Mutating a minibinder against an EfeO-type cupredoxin-like protein

The target was the EfeO-type cupredoxin-like domain-containing protein from Sulfitobacter sp. JL08, possibly just one domain of it.

Target sequence: MCLASIGRADEQVIIVMSNTFFPDISYVEVGDTIRFVNSTTQDQTIISADAAWSVGPLAAGQEAVMTVVQGISTEFRSAALVSMDGSFSFAPTPME

Starting binder sequence: SSEEDRKRVIELIERIMEVLEKLMKINPAARHLAKEVERYMERLKKEKMSPAEYREMYRMLLRLLESLEEELEEAA

The two are predicted to dock like this:
């Protein structure tokens, strides 16, 4: 989120919960690595809203990584459960 | 002040950790969430952030707390 480094590739962690993603908005740059970690007791698959990319299925506690590429679809959800929405944002984190 | 904002975020994380302790007894995989929350706490202790960054983190953590309380209630 606001803790991600500006202007450098970094690892962003997204925890998959049964009813949301934590964080639900990740502030990213092209080249960042995204690590999804399943904190639920069920298999979880994350799919972009346009189905252009997917991660999983992840068993409980399992993780997988993807790289933010230019043009990546920024909205995603759980494929298997009631709607859970997450997003990537390329906007700069607030700095004052 | 930014120190007051930082303290509020730390207090919220402490409340989140209390809920997570209960949830981990029911769902051991929640330890991964607890680990990530602890990383936020460690960064707060080591780094000073802008007031805007503290406010955004606070709002994000409030949403997390609401979600955790719902999950714990559903598991009861």
């Amino acid at each position: 989120m606001c803790l991600a480094s500006i202007g450098r590739a970094d690892e962003q962690v997204i925890i998959v919960m049964s009813n949301t993603f934590f964080p639900d908005i990740s502030y990213v740059e092209v080249g960042d690595t995204i690590r999804f970690v399943n904190s639920t007791t069920q298999d979880q698959t994350i799919i972009s809203a346009d189905a252009a990319w997917s991660v999983g299925p992840l068993a409980a506690g399992q993780e997988a990584v993807m790289t933010v590429v230019q043009g990546i679809s920024t909205e995603f959800r759980s494929a298997a459960l009631v709607s859970m929405d997450g997003s990537f944002s390329f906007a700069p984190t607030p700095m004052e | 002040s930014s120190e007051e904002d930082r303290k509020r975020v730390i207090e919220l994380i402490e409340r989140i950790m209390e809920v997570l302790e209960k949830l981990m007894k029911i769902n051991p995989a929640a330890r991964h969430l607890a680990k990530e929350v602890e990383r936020y706490m460690e960064r707060l202790k080591k780094e000073k952030m802008s007031p805007a960054e503290y406010r955004e983190m606070y709002r994000m953590l409030l949403r997390l707390l609401e979600s955790l309380e719902e999950e714990l209630e559903e598991a009861a």

All structures and effects described here are a structural model's predictions and were not verified by measurement.

The first trial, S50->T, left predicted binding essentially unchanged. Binder S50 sat in the loop before helix 3 and only grazed target P94, M95 and E96. Threonine kept the hydroxyl and added a methyl group, but formed no lasting contact with the target. The starting design remained the parent, the best design so far, on which each trial was built and against which it was judged.

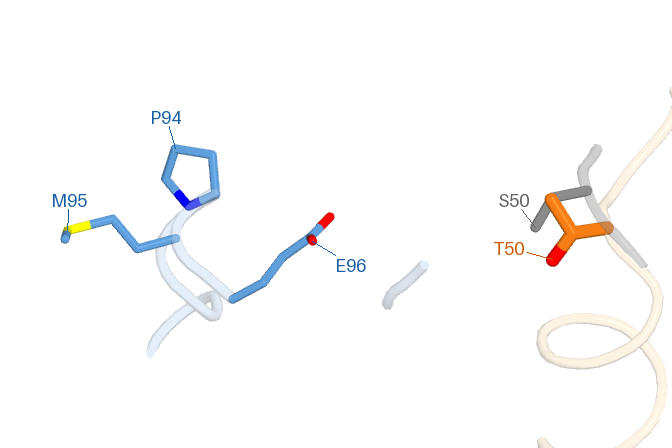
S50->T near target P94, M95 and E96, with the old side chain in gray, the new one in orange and target residues in blue. Each close-up shows one of several predicted models, with close polar atoms joined by dashes; a bond that most other predictions lack is treated as absent in the text.

With E36->I, in helix 2, predicted binding was weaker. The binder's glutamate had rested on target V13, I15 and F22, whereas isoleucine reached only V13. A hydrophobic residue might seem the natural partner for that patch, but glutamate has a flexible stem of methylene groups, which probably covered it better than a shorter, branched side chain could. The parent kept E36.

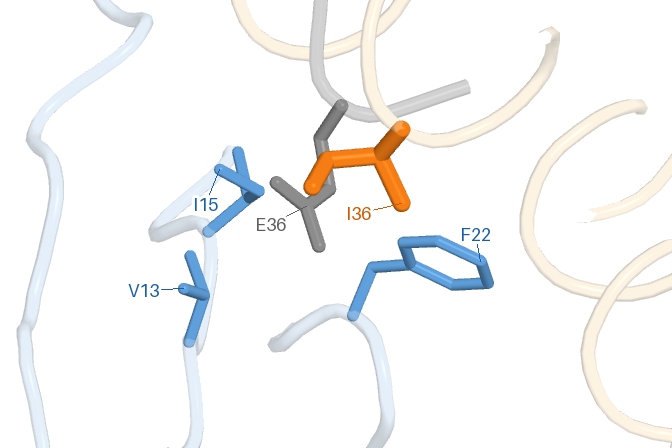
E36->I with target V13, I15 and F22.

E53->Y, early in helix 3, outperformed the parent in silico. The glutamate had packed against target P94, and the tyrosine lay against M95 instead. An aromatic ring offers methionine a broad, largely nonpolar surface, which may explain the gain. Binder S50 also picked up a hydrogen bond to the P94 backbone, R59 a salt bridge to target D24, and R63 a hydrogen bond to target T20, although binder E56 let go of target Y27. This variant became the parent.

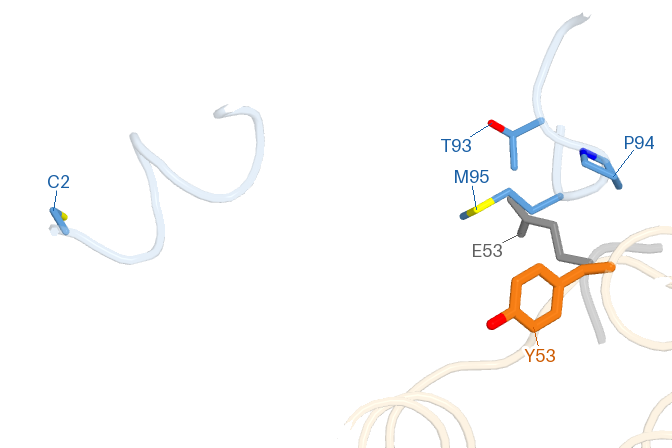
E53->Y with target C2, T93, P94 and M95.

The predicted effect of Y40->H + E71->M was strongly negative. In binder helix 2, histidine still met target F22 as the tyrosine had. Late in helix 3, E71 had hydrogen bonded to both the side chain and backbone of target S18, while methionine merely brushed M17, S39 and T40. Losing that polar anchor was a plausible cause, though the smaller ring at position 40 could have contributed. Neither mutation was kept.

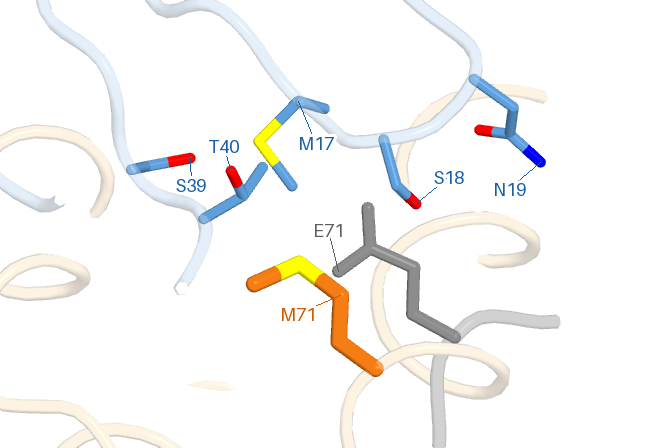
E71->M with target M17, S18, N19, S39 and T40.

S50->Y underperformed by a wide margin in silico and was dropped. The binder's serine had hydrogen bonded to the backbone of target P94. Tyrosine made a backbone-to-backbone bond there and packed on P94, M95 and E96, which looked like an improvement locally. However, binder Y53 lost M95 and R63 lost its salt bridge to target D24. The bulky ring may have won its contacts by shifting the binder away from more useful ones.

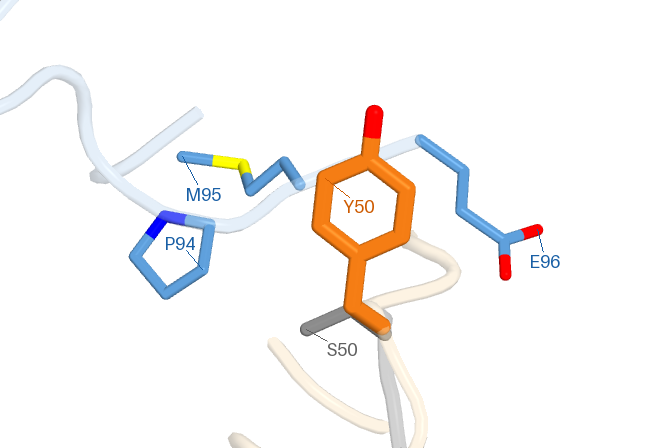
S50->Y with target P94, M95 and E96, the old binder laid onto the new pose.

Y40->A + E71->F gave much weaker predicted binding, and the model could not place the binder with confidence. Alanine removed the ring that had rested on target F22, and phenylalanine could not supply the glutamate's hydrogen bonds to target S18. Either loss might have mattered, but there were no trustworthy new contacts to interpret. The parent stayed as it was.

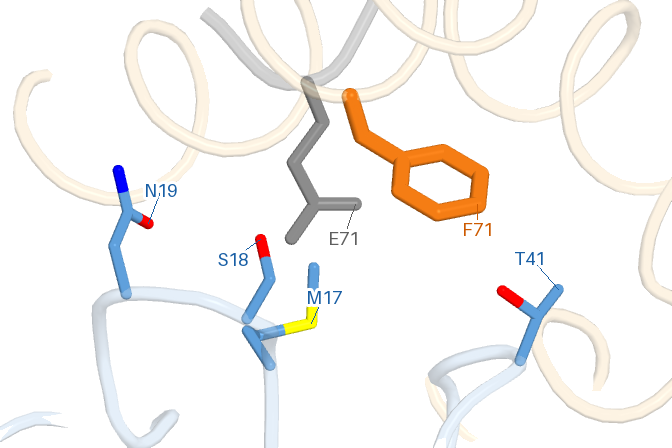
E71->F with target M17, S18, N19 and T41.

For V37->S, the predicted effect was negative. Both side chains at this helix 2 position made only glancing contact with target F22, so direct contacts explained little. Further away, binder Y53 moved from target M95 to T93, and E71 lost its bond to the S18 backbone. Valine may have helped hold the binder's helices together in a way that a small polar residue could not, and it was retained.

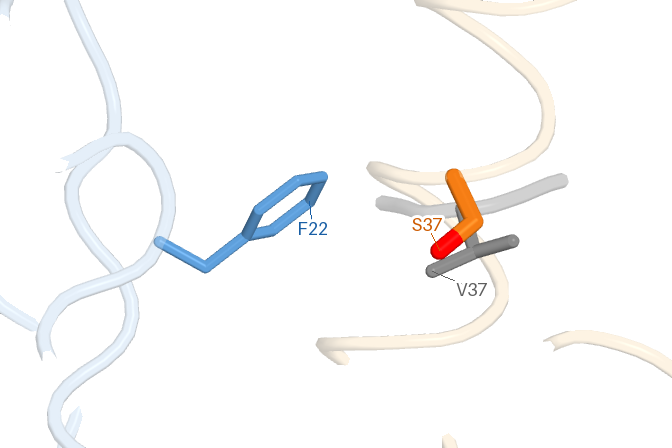
V37->S with target F22.

L33->F + E70->Y fell far below the parent in silico and was discarded. Binder L33, in helix 2, had nestled against target I15, M17 and F22. Phenylalanine kept those partners and added S39, but binder N27 lost its hold on S39 and T41, perhaps because the larger ring crowded that area. In helix 3, tyrosine gave up the hydrogen bond from E70 to target N19 and found no stable replacement. The two effects could not be separated.

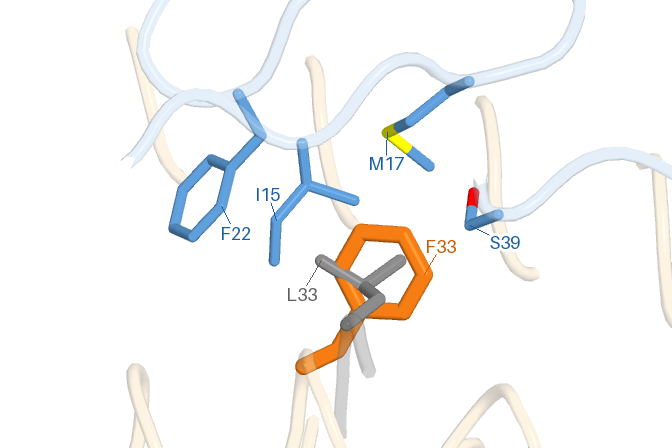
L33->F with target I15, M17, F22 and S39.

H32->A + S67->T made no appreciable difference to predicted binding. In binder helix 2, the histidine had packed on target V37, while alanine scarcely reached V37 or I15. In helix 3, threonine preserved the serine's hydrogen bond to target N19 and its contact with T20, and added packing on M17 and N19. A loss and a gain may have cancelled, or both positions may have been tolerant. The parent was unchanged.

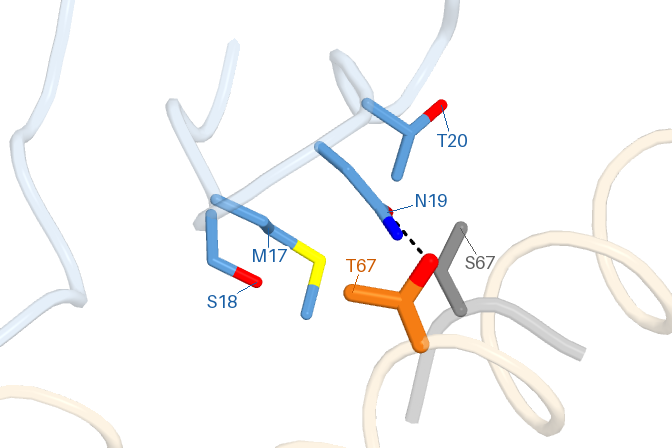
S67->T with target M17, S18, N19 and T20.

Predicted binding was far weaker with E36->K + R59->I, for which no reliable bound arrangement emerged. In the parent, E36 lay on target V13 and I15, and R59, in helix 3, formed a salt bridge with target D24. The pair reversed one charge and removed another. Isoleucine cannot form that bridge, and lysine may have been unwelcome beside the binder's own R35 and R39, but these were only chemical guesses. Both mutations were rejected.

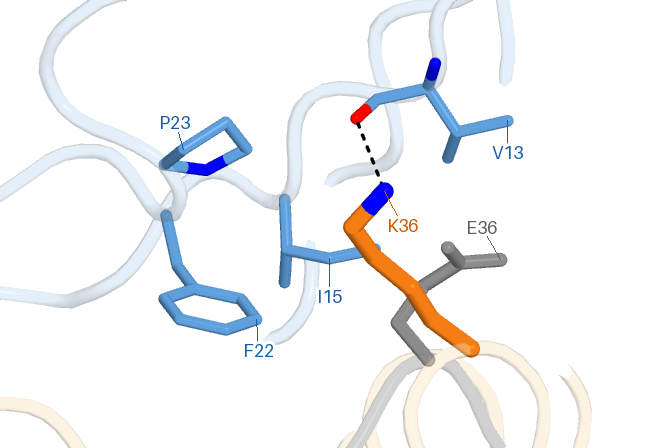
E36->K with target V13, I15, F22 and P23.

N27->L underperformed in silico. From the loop before helix 2, the binder's asparagine had hydrogen bonded to the backbone of target S39 and packed on T41. Leucine, similar in size but nonpolar, kept only the packing. The backbone of binder A29 gained a bond to S39, which apparently did not make up for the missing amide. The asparagine stayed.

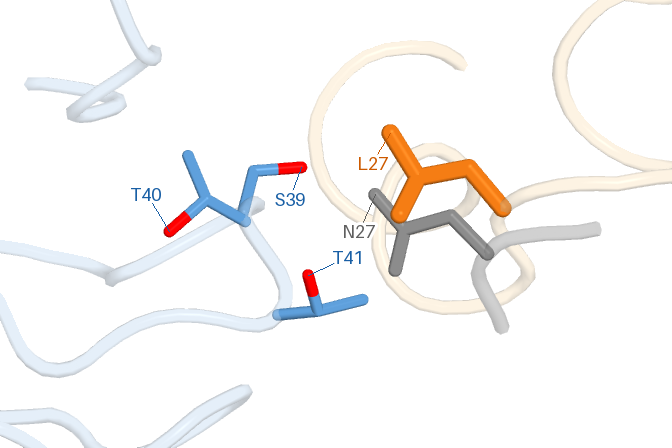
N27->L with target S39, T40 and T41.

The predicted effect of R59->K + M60->L, both in helix 3, was roughly neutral, so the parent stood. Leucine covered target F22 and P23 just as methionine had. Lysine kept the positive charge but did not maintain the arginine's salt bridge to target D24. That suggested the bridge from position 59 was dispensable, and that either hydrophobic side chain could serve at 60.

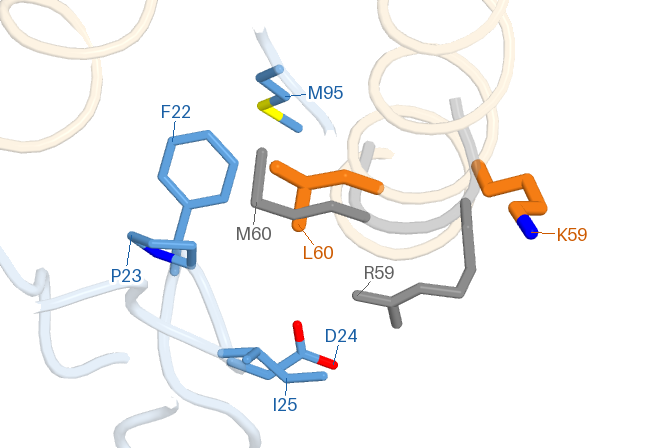
R59->K + M60->L with target F22, P23, D24, I25 and M95.

L64->Y + E71->R had a large negative predicted effect, leaving the binder's placement too uncertain to read new contacts. L64, in helix 3, had packed on target M17 and F22, where a larger ring with a hydroxyl might not fit. Arginine replaced the glutamate bonded to target S18 with a longer side chain of opposite charge. E71 had fared badly in every replacement so far, though always alongside another mutation. This pair was also set aside.

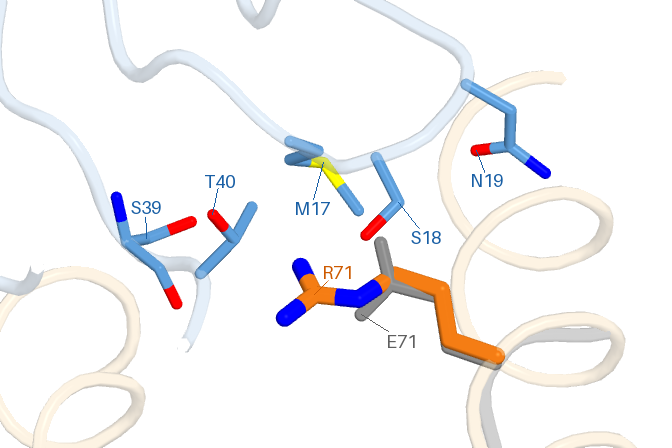
E71->R with target M17, S18, N19, S39 and T40, the variant laid onto the earlier design's pose.

S50->R + A52->G weakened predicted binding and was not carried forward. Arginine packed on target P94 and bonded to it through the backbone, while glycine lost the alanine's faint contact with P94. As with tyrosine at 50, binder Y53 came away from target M95, hinting that large residues in this loop position disturbed their surroundings. Glycine could also have destabilized the start of helix 3.

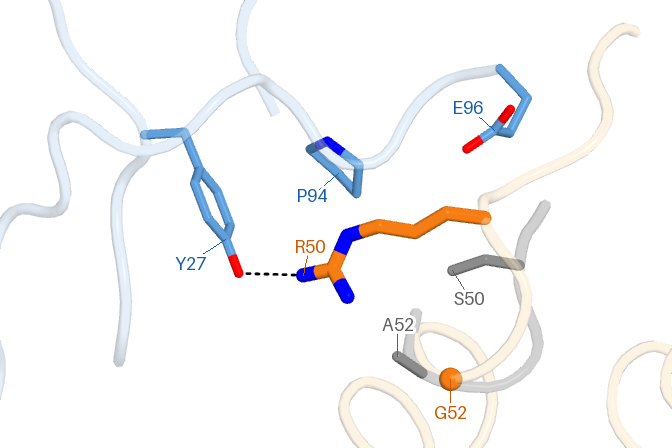
S50->R + A52->G with target Y27, P94 and E96, the old binder laid onto the new pose.

A29->H + S50->T strengthened predicted binding. At the start of binder helix 2, alanine had touched target S39 and A60, and the histidine ring extended that contact to G61. Threonine kept the hydrogen bond to the target P94 backbone and added packing on M95, while binder E56 regained its bond to target Y27. S50->T had been neutral alone, which pointed toward the histidine, but that test used a parent without Y53, so the credit remained uncertain. Both mutations entered the parent.

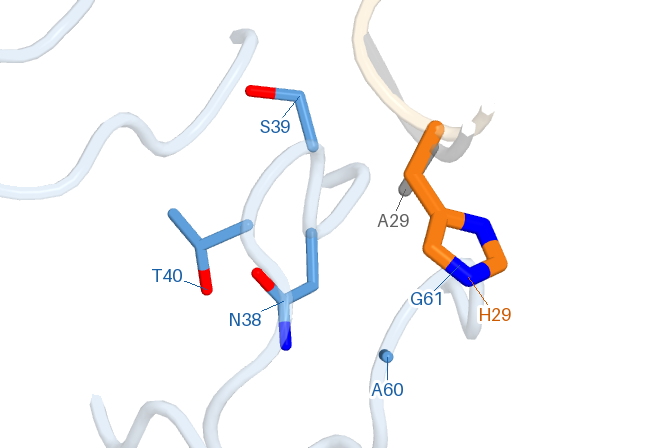
A29->H with target N38, S39, T40, A60 and G61.

Y40->W + M49->F outperformed that parent in silico and replaced it. Tyrosine had packed on target F22, and the broader tryptophan covered both F22 and P23. In the binder's loop, M49 had made no consistent contact, whereas phenylalanine settled on target T93 and M95, as Y53 left M95. The backbones of binder K48 and T50 also hydrogen bonded to those of target E96 and P94, respectively. Both rings plausibly buried more nonpolar surface, but neither was tested alone.

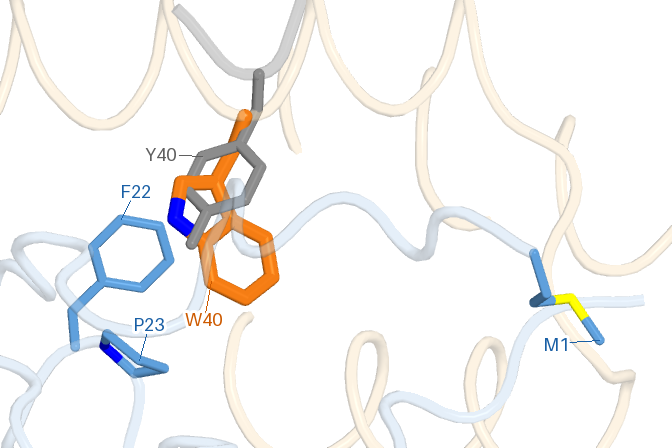
Y40->W with target M1, F22 and P23.

With N27->Q + E47->K, the predicted effect was negative, and the parent was retained. Glutamine kept the amide, yet lost the hydrogen bond to the target S39 backbone and hardly reached T41. Lysine at binder loop position 47 packed on target M95 as glutamate had. Together with the leucine result, this suggested that position 27 needed both asparagine's polarity and its length, although a cost from the charge reversal could not be excluded.

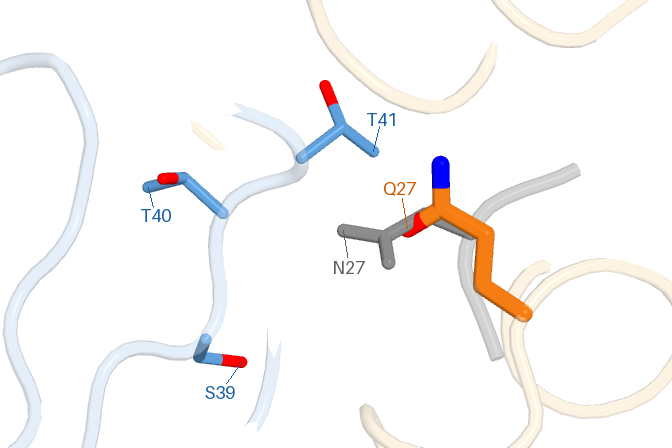
N27->Q with target S39, T40 and T41.

E56->H + R63->K, in helix 3, performed about as well as the parent in silico and was not adopted. The glutamate had packed on target I25 and Y27 and hydrogen bonded to Y27. Histidine kept I25 but turned to D24, both packing on it and hydrogen bonding to it. Lysine lost the arginine's salt bridge to D24 and only skimmed target T20. The histidine may have compensated by giving D24 a different partner.

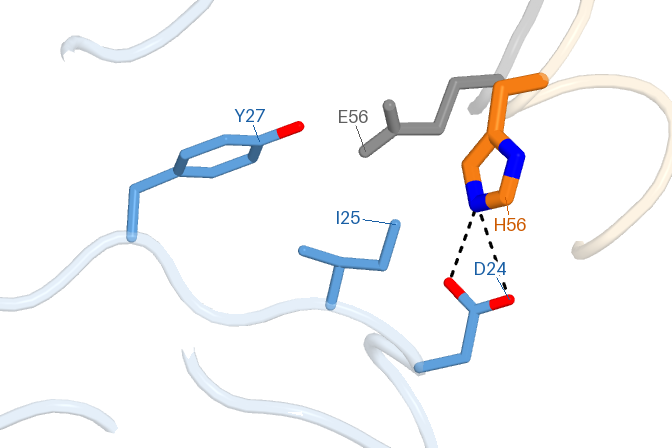
E56->H with target D24, I25 and Y27.

The best design overall carried A29->H + Y40->W + M49->F + S50->T + E53->Y. Its predicted binding was much stronger than that of the starting design, and its interface was modelled with confidence.

Final binder sequence: SSEEDRKRVIELIERIMEVLEKLMKINPHARHLAKEVERWMERLKKEKFTPAYYREMYRMLLRLLESLEEELEEAA

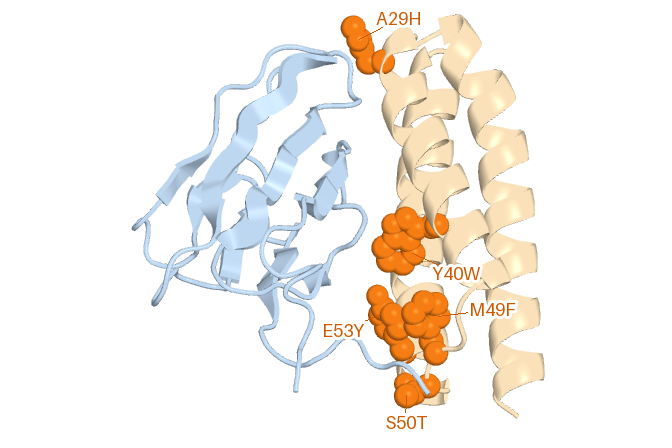
The whole final complex, with the target in pale blue, the binder in pale orange and the side chains that differ from the start as orange spheres.

Taken together, the predictions favored a nonpolar core around target F22 and its neighbors I15, M17 and P23. On the binder, that meant leucine at 33, 61 and 64, valine at 37, methionine or leucine at 60, a large aromatic at 40, and glutamate's flexible stem at 36. A second patch, target T93 to E96, suited aromatics at binder 49 and 53, a small hydroxyl-bearing residue at 50, and backbone hydrogen bonds from the loop.

At the edges, the predictions favored asparagine at binder 27 for the target S39 backbone, histidine at 29 against S39, A60 and G61, and a polar partner for D24, such as R63. E70 and E71 looked worth keeping near target N19 and S18, although neither was tested alone and E71 had no steady contact in the final model. Changes to avoid were bulk at 50, serine at 37 and replacements of N27 or E36, along with, less certainly, aromatic rings at 33 or 64.